# Mutations in a minibinder against a gammaproteobacterial multidrug transporter

The target is a multidrug transporter from Gammaproteobacteria.

Target sequence: MANHVLLNSAEHSDLRIITERSDEFGDNLWFSPTFVDEMRSVQAHYPIVFHKDQSTAQFTPVALFGFQQNENLFLQSNQWNASYIPLSVQRMPFFIGRQNITTDGVTEQQRVITLDIDSPRVSKTQGIELFLEYGGNSQYLEDIAAILETLHHGMQGNEAFVNTLVSLNLLETMNLDITLDNGANHQLVGFYTINEDVLNNLSPDNIVQLHNAGYLQAAYLILASQVHFNDLVALKNRLVSQTV

Starting binder sequence: MTFEELMELFQEENRKRQGGEDEFEFDPFELFFALMAFFQRARRSGKKDKYKEEMEAFDDYFFQ

Structure prediction before any mutation:
């Protein structure tokens, strides 16, 4: 299926990464996962909603880029038309792996950097180098490692965030009906958002609980982000007028 | 197949390919994103028929 490898400075010393944004490089994403500490940056550009895993009933906060699969309305002319790109997108084609290392009968789990070696971003001739000529990591690779570390900790924090929202009944289904300028209709279903009425009527103790965890700020950032649905509709209308 | 079975299949195939000291598991949240990236590339390269069942399992997860 896919070919993901451990990043190895000897084996991958000549690899470069193409950092342009386009469908060709897999950037036509409908949405991507996000996390509480990223939401201040994400809220400035994207609607933030929750996707529900039907098998586990677990929610994940996500940034929306479009209204349907393989649609990224920010992607225009080989660039991402926003000043902030979510970290889960920025780190591609690198992924976080876990490796069990056994030393003298004691097994420890280490986080490792893995690479989608078949990614169209991987090149031997174009892009930003991973490893310096005389050894050592490039600044680009160091930045990727920092992004992956931030993602790991941020995404781990999502469980506590979501469980708190669920325990306080703060998630509700979101059904969005849009009509484009050409008369076409889209319906966004299967996502969730913050129940503002419940939030506004929480007990003082529950408000303090949310505040102390940083979740009260996150909840209002998610609500405020919803004005960006108007931006997505405008981008979609522009796209439809250009493709006819 | 279910989306959970698809994730397990993806992880198992990658683990088998690496083997030995290079064996690893994806961090849990990565499986979804790795599958998304893989299927987008498969669609672009004309491999839709080869992975039709797997893509349907992934798409059903999105369009519930």

All structures and binding outcomes here are computed predictions, not measurements.

## Step 1: Leu9 to Gly

Binder Leu9, in the first helix, rests against target Met1 and becomes Gly. The variant scores below the starting design, which remains the running best. Gly9 makes no lasting contact with the target. The cost probably reflects lost hydrophobic packing, glycine's low helix propensity, or both.

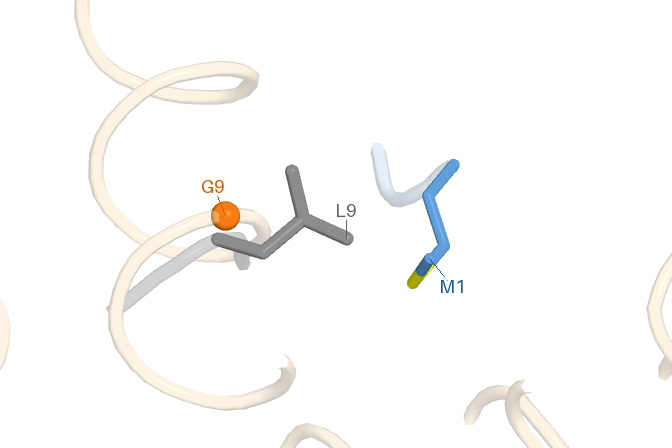
Leu9 to Gly beside target Met1, with the old side chain gray, the new one orange and the target blue. These views use one predicted model apiece and draw its polar contacts as dashes; the text counts only contacts that most of the models share.

## Step 2: Tyr51 to Ala

In the binder's third helix, Tyr51 only grazes target Met1. Replacing it with Ala is predicted to diminish binding sharply. Ala51 has no stable target contact, and binder Glu13 loses its hydrogen bond to the Met1 backbone. These small changes hardly explain the drop, so the ring may support the binder's own fold.

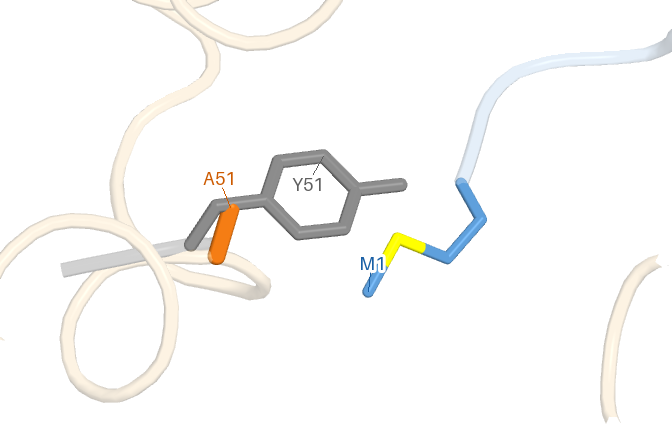
Tyr51 to Ala near target Met1.

## Step 3: Phe24 to Val, Tyr61 to Phe, Phe62 to Ile

Binder loop residue Phe24 lies against target His4, Val5, Leu6 and Thr114. In the third helix, Tyr61 touches target His51 and Asp53, and Phe62 touches target Trp30 and Phe31. With Val, Phe and Ile in their respective places, the design is more likely to bind, by the model, and becomes the running best.

Val24 meets target Gly97 and Val112 instead. Phe61 and Ile62 keep their neighbors and add backbone hydrogen bonds to target His51. Smaller side chains may let both segments settle closer, although no mutation can be credited individually.

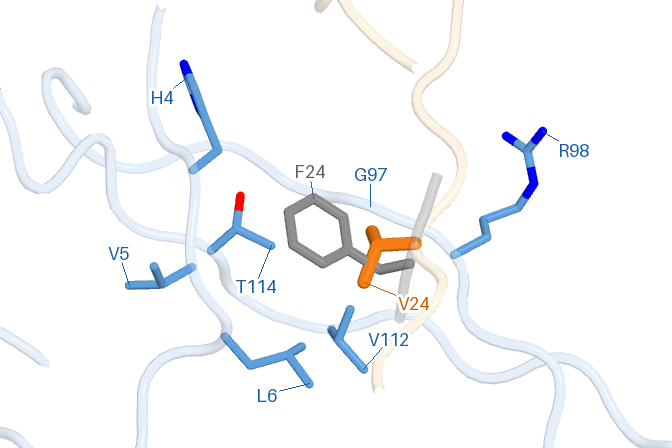
Phe24 to Val among target His4, Leu6, Gly97, Val112 and Thr114.

## Step 4: Leu35 to Phe, Arg41 to Asn, Arg44 to His

Along the binder's second helix, Leu35 brushes target Met1, Arg41 forms a salt bridge with target Asp116, and Arg44 hydrogen bonds to the backbone of target Asp23. Changed to Phe, Asn and His, they give a variant that scores far below the running best.

Phe35 presses against target Met1, while Asn41 and His44 merely touch target Pro120 and Glu24. Binder Asn14 also releases target His4. Removing long, positive side chains from an acidic patch plausibly contributes to the decline.

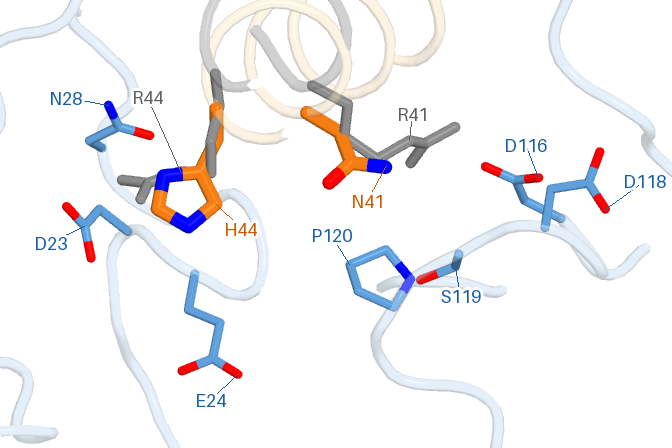
Arg41 to Asn and Arg44 to His near target Asp23, Glu24, Asp116 and Pro120.

## Step 5: Gln64 to His

The binder's terminal Gln64, which touches target Gln54, becomes His. Predicted binding is essentially unchanged, and Gln is retained. His64 hydrogen bonds to Gln54 through its backbone, an interaction that probably needs no particular side chain.

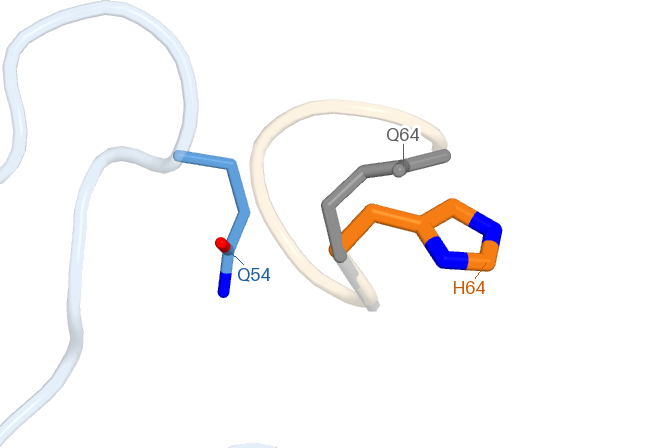
Gln64 to His beside target Gln54.

## Step 6: Phe38 to His

Phe38, in the binder's second helix, leans on target Met1. The His variant scores about level with the running best and is not adopted. His38 touches target Met1 and Ala2 and hydrogen bonds to the Ala2 backbone, while binder Phe10 loses contact with Ala2. Gain and loss may cancel.

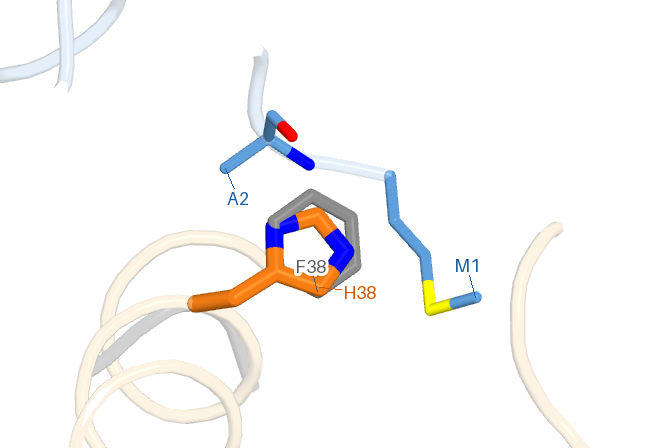
Phe38 to His beside target Met1 and Ala2.

## Step 7: Phe10 to Met, Ala34 to Leu, Gln40 to Val

Phe10, in the binder's first helix, covers target Met1, Ala2 and His4. In the second helix, Ala34 touches target Phe95, and Gln40 touches target Gly26 and hydrogen bonds to target Asn28. Substituting Met, Leu and Val leaves the design less likely to bind, by the model.

Leu34 reaches target His4, but binder Met10 and Asn14 lose it, and Val40 retains only Gly26. A disturbed fit around His4 and the loss of Asn28 are both possible causes.

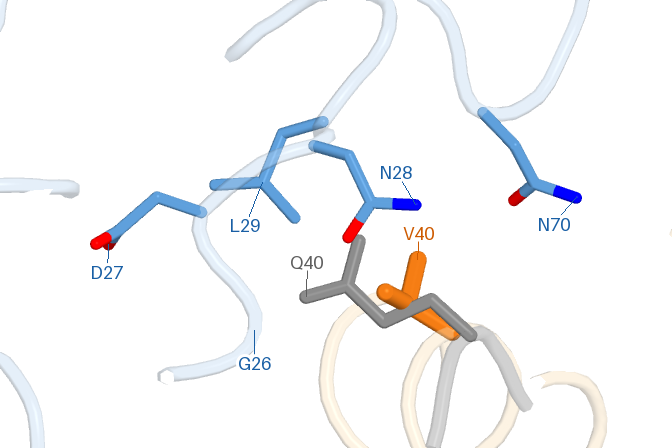
Gln40 to Val near target Gly26, Asn28 and Asn70.

## Step 8: Glu4 to Met, Phe33 to Tyr, Arg44 to Asn

Binder Glu4, in the first helix, skims target Thr56, and binder Arg44 bonds to the backbone of target Asp23. Phe33, in the second helix, fills a largely nonpolar site including target Leu29, Pro33, Val89, Met92 and Phe95. Together, Met4, Tyr33 and Asn44 are predicted to diminish binding.

Met4 finds no stable partner, Tyr33 loses Leu29 and Val89, and Asn44 gives up the hydrogen bond. The added hydroxyl may suit the site poorly, and Asn may lack the necessary reach.

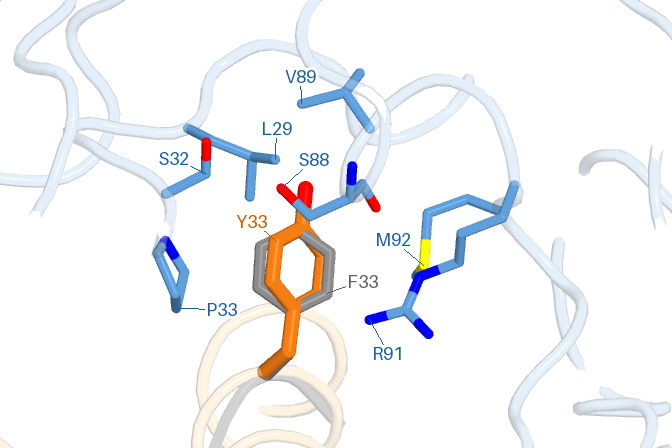
Phe33 to Tyr among target Leu29, Pro33, Ser88, Val89 and Met92.

## Step 9: Phe10 to Tyr, Glu25 to Asp, Tyr51 to Arg

Binder Phe10 and Tyr51 both contact target Met1 in the running best, and loop residue Glu25 pairs with target Arg98 by backbone and charge. The variant with Tyr10, Asp25 and Arg51 scores far below that design.

Tyr10 hydrogen bonds to target His4, and Asp25 keeps only the backbone pairing. Arg51 still touches Met1, but binder Leu6, Leu9, Tyr10 and Phe39 do not. Added polarity may disrupt the hydrophobic enclosure around this methionine.

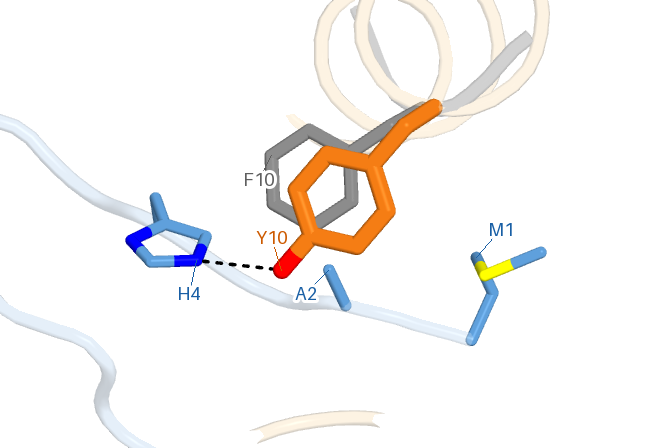
Phe10 to Tyr beside target Met1, Ala2 and His4.

## Step 10: Gln64 to Ser

Ser replaces binder Gln64, the neighbor of target Gln54. By the model, the variant is about as likely to bind, so the running best stands. Ser64 keeps the contact and adds a backbone hydrogen bond, again suggesting a tolerant terminus.

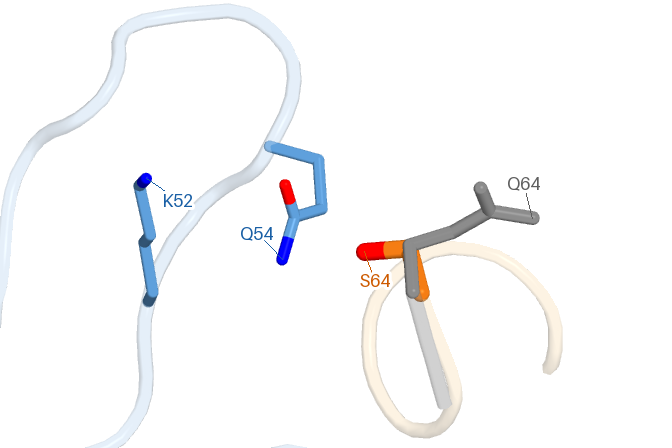
Gln64 to Ser near target Lys52 and Gln54.

## Step 11: Asn14 to Ser, Phe33 to Lys, Phe61 to Arg

Binder Asn14 hydrogen bonds to the backbone of target His4, Phe33 occupies the nonpolar site, and Phe61 rests on target His51 and Asp53. Mutating them to Ser, Lys and Arg is predicted to diminish binding greatly. The binder cannot be placed reliably, so its new contacts are unknown. Burying a charge at position 33 is one plausible cause.

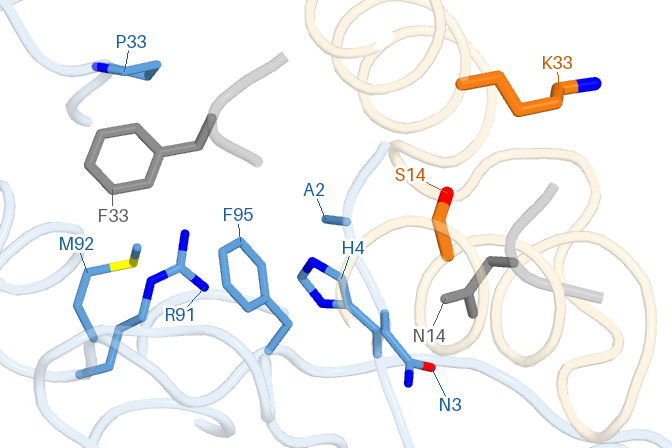
Phe33 to Lys and Asn14 to Ser, overlaid on the earlier pose, near target His4, Pro33, Met92 and Phe95.

## Step 12: Phe38 to Trp

Binder Phe38, next to target Met1, becomes Trp. This mutation scores below the running best. Trp38 touches target Met1 and Ala2, but binder Leu6 and Asn14 lose their packing against target Met1 and His4, respectively. Because the smaller His is tolerated, the bulky indole probably crowds its neighbors.

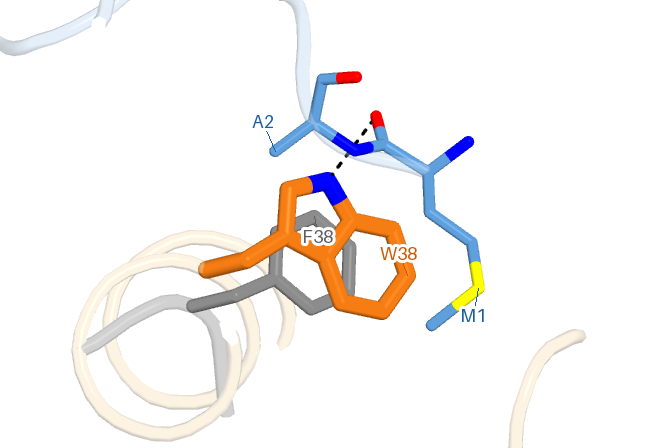
Phe38 to Trp beside target Met1 and Ala2.

## Step 13: Arg17 to Gln

Arg17, in the binder's first helix, lies along target Asn3. Mutation to Gln makes little difference to predicted binding and is not carried forward. Gln17 preserves the contact, which apparently requires no positive charge.

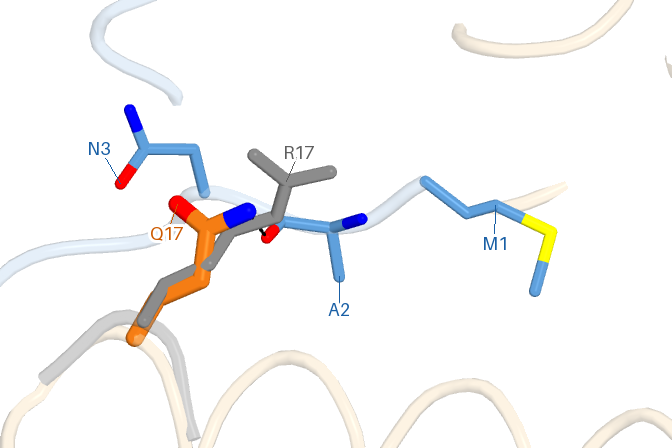
Arg17 to Gln near target Met1, Ala2 and Asn3.

## Step 14: Phe10 to Met, Asp27 to Asn, Phe29 to Ile

Binder Phe10 covers the target's N-terminus, loop residue Asp27 forms a salt bridge with target Arg98, and second-helix Phe29 touches target Met155. With Met, Asn and Ile here, the design is much less likely to bind, by the model.

Ile29 keeps Met155, but Asn27 has no persistent contact, Met10 retains only target Ala2, and binder Asn14 leaves target His4. Both the missing charge pair and a looser hold on the N-terminus may contribute.

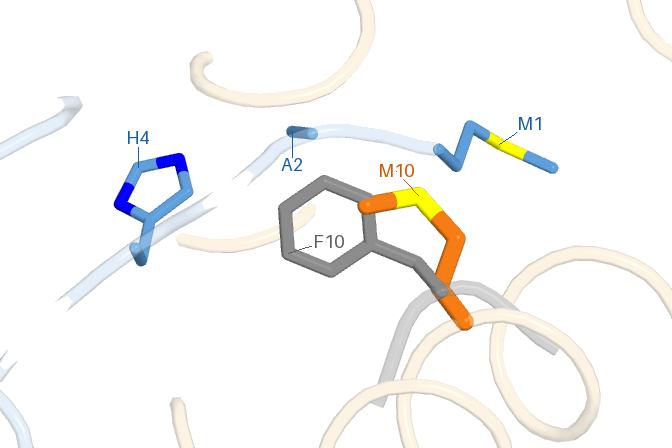
Phe10 to Met beside target Met1, Ala2 and His4.

## Step 15: Phe26 to Lys, Ala34 to Ser, Met36 to Val

Binder loop residue Phe26 lies across target Ile96, Gly97 and Thr114. In the second helix, Ala34 meets target Phe95 and Met36 meets target Leu29. The combination of Lys26, Ser34 and Val36 scores below the running best.

Lys26 hydrogen bonds to target His4 and Thr114 but leaves Ile96 and Gly97, while Ser34 and Val36 make only glancing contacts. The new polar bonds seem not to repay the lost packing.

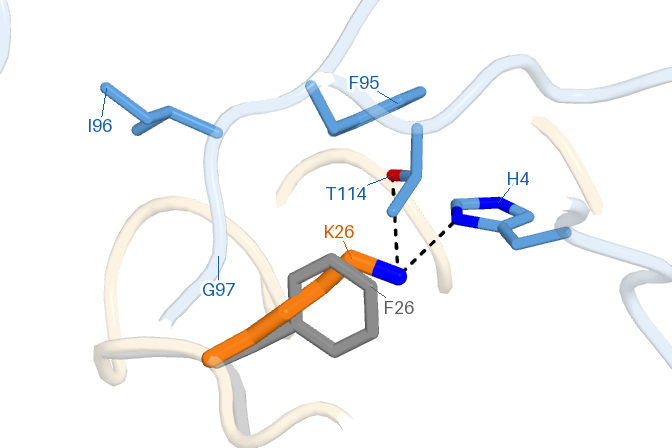
Phe26 to Lys among target His4, Ile96, Gly97 and Thr114.

## Step 16: Asp27 to Gln, Glu30 to Tyr, Phe33 to Leu

Binder Asp27 pairs with target Arg98. Glu30, a helical turn from Phe33 and its nonpolar site, pairs with target Arg91 and hydrogen bonds to the backbone of target Ile96. Introducing Gln27, Tyr30 and Leu33 is predicted to diminish binding severely.

No dependable complex emerges, so contacts cannot explain the result. Removing the acidic partners of these arginines is a reasonable suspect, though Leu33 may share responsibility.

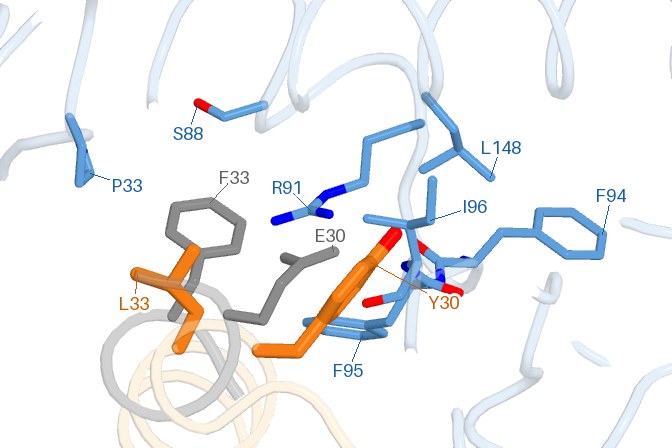
Phe33 to Leu and Glu30 to Tyr, overlaid on the earlier pose, near target Pro33, Arg91, Phe95 and Ile96.

## Step 17: Met36 to Gln

Binder Met36, which sits against target Leu29, becomes Gln. The variant scores above the running best and replaces it. Gln36 keeps Leu29, and binder Phe26 gains target His4, although binder Glu25 loses its salt bridge. The contacts offer no clear explanation; Gln may preserve the reach that Val lacks while better tolerating solvent.

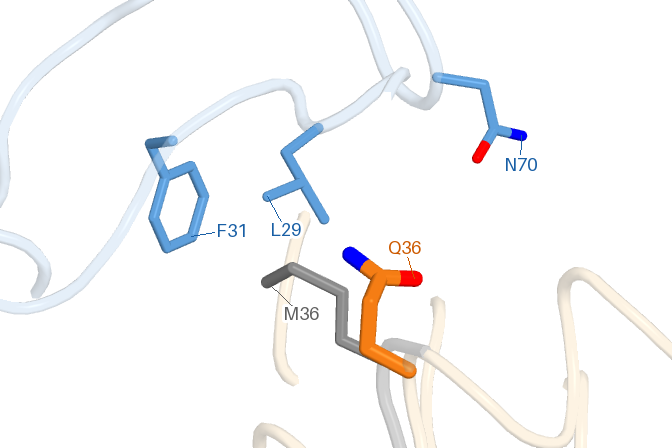
Met36 to Gln near target Leu29, Phe31 and Asn70.

## Step 18: Phe33 to Met, Gln40 to Leu, Phe63 to Asn

Binder Phe33 now touches target Pro33, Ser88, Met92 and Phe95. Binder Gln40 hydrogen bonds to target Asn28, and third-helix Phe63 lies against target Trp30 and Gln69. Changing them to Met, Leu and Asn is predicted to boost binding, and all three mutations are kept.

Met33 contacts target Ser32, Pro33 and Ser88, Leu40 spans target Gly26, Asn28 and Asn70, and Asn63 hydrogen bonds to Gln69. Flexible Met may adapt to the nonpolar site, and Leu reaches farther than Val, but the contributions cannot be separated.

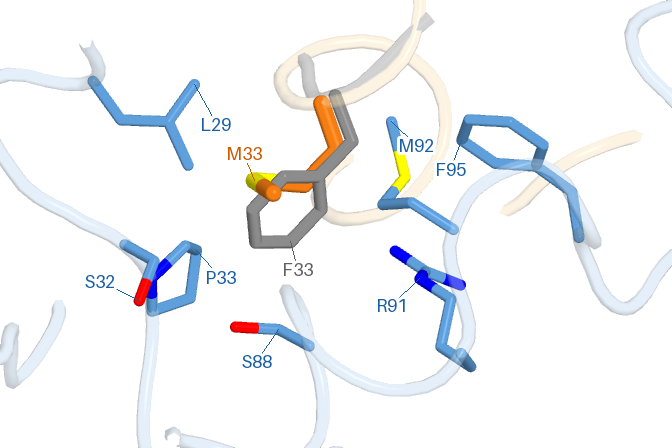
Phe33 to Met among target Ser32, Pro33, Ser88, Met92 and Phe95.

## The final design

The best design overall combines the mutations of steps 3, 17 and 18. It scores far above the start, and its interface is predicted with confidence.

Final sequence: MTFEELMELFQEENRKRQGGEDEVEFDPFELFMALQAFFLRARRSGKKDKYKEEMEAFDDFINQ

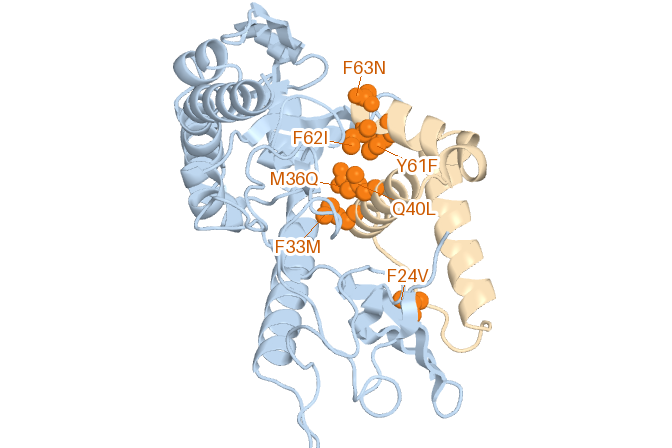
The final complex, with the target pale blue, the binder pale orange and side chains that differ from the start as orange spheres.

## What the predictions favor against this target

The predictions favor a hydrophobic enclosure for target Met1, including binder Leu9, Phe10 and a modest ring at position 38, with Asn14 hydrogen bonding to target His4. Binder Tyr51 appears important despite its limited contact. Gly at 9, Ala at 51 and Trp at 38 each diminish predicted binding on their own.

Charge complementarity also appears favored, though the evidence comes from combined mutations: binder Asp27 and Glu30 face target Arg98 and Arg91, and binder Arg41 and Arg44 face target Asp116 and Asp23. The salt bridge from binder Glu25 seems dispensable.

Elsewhere on the binder, higher-scoring designs carry nonpolar side chains at 24, 26, 33, 40, 61 and 62, with Ala34, Gln36 and Asn63. Of these, only the benefit of Gln36 is isolated. Positions 17 and 64 tolerate the polar alternatives tried. The predictions argue against combinations that remove the other charge pairs or put polar or charged groups at binder positions 10, 26 and 33, even when a new hydrogen bond forms.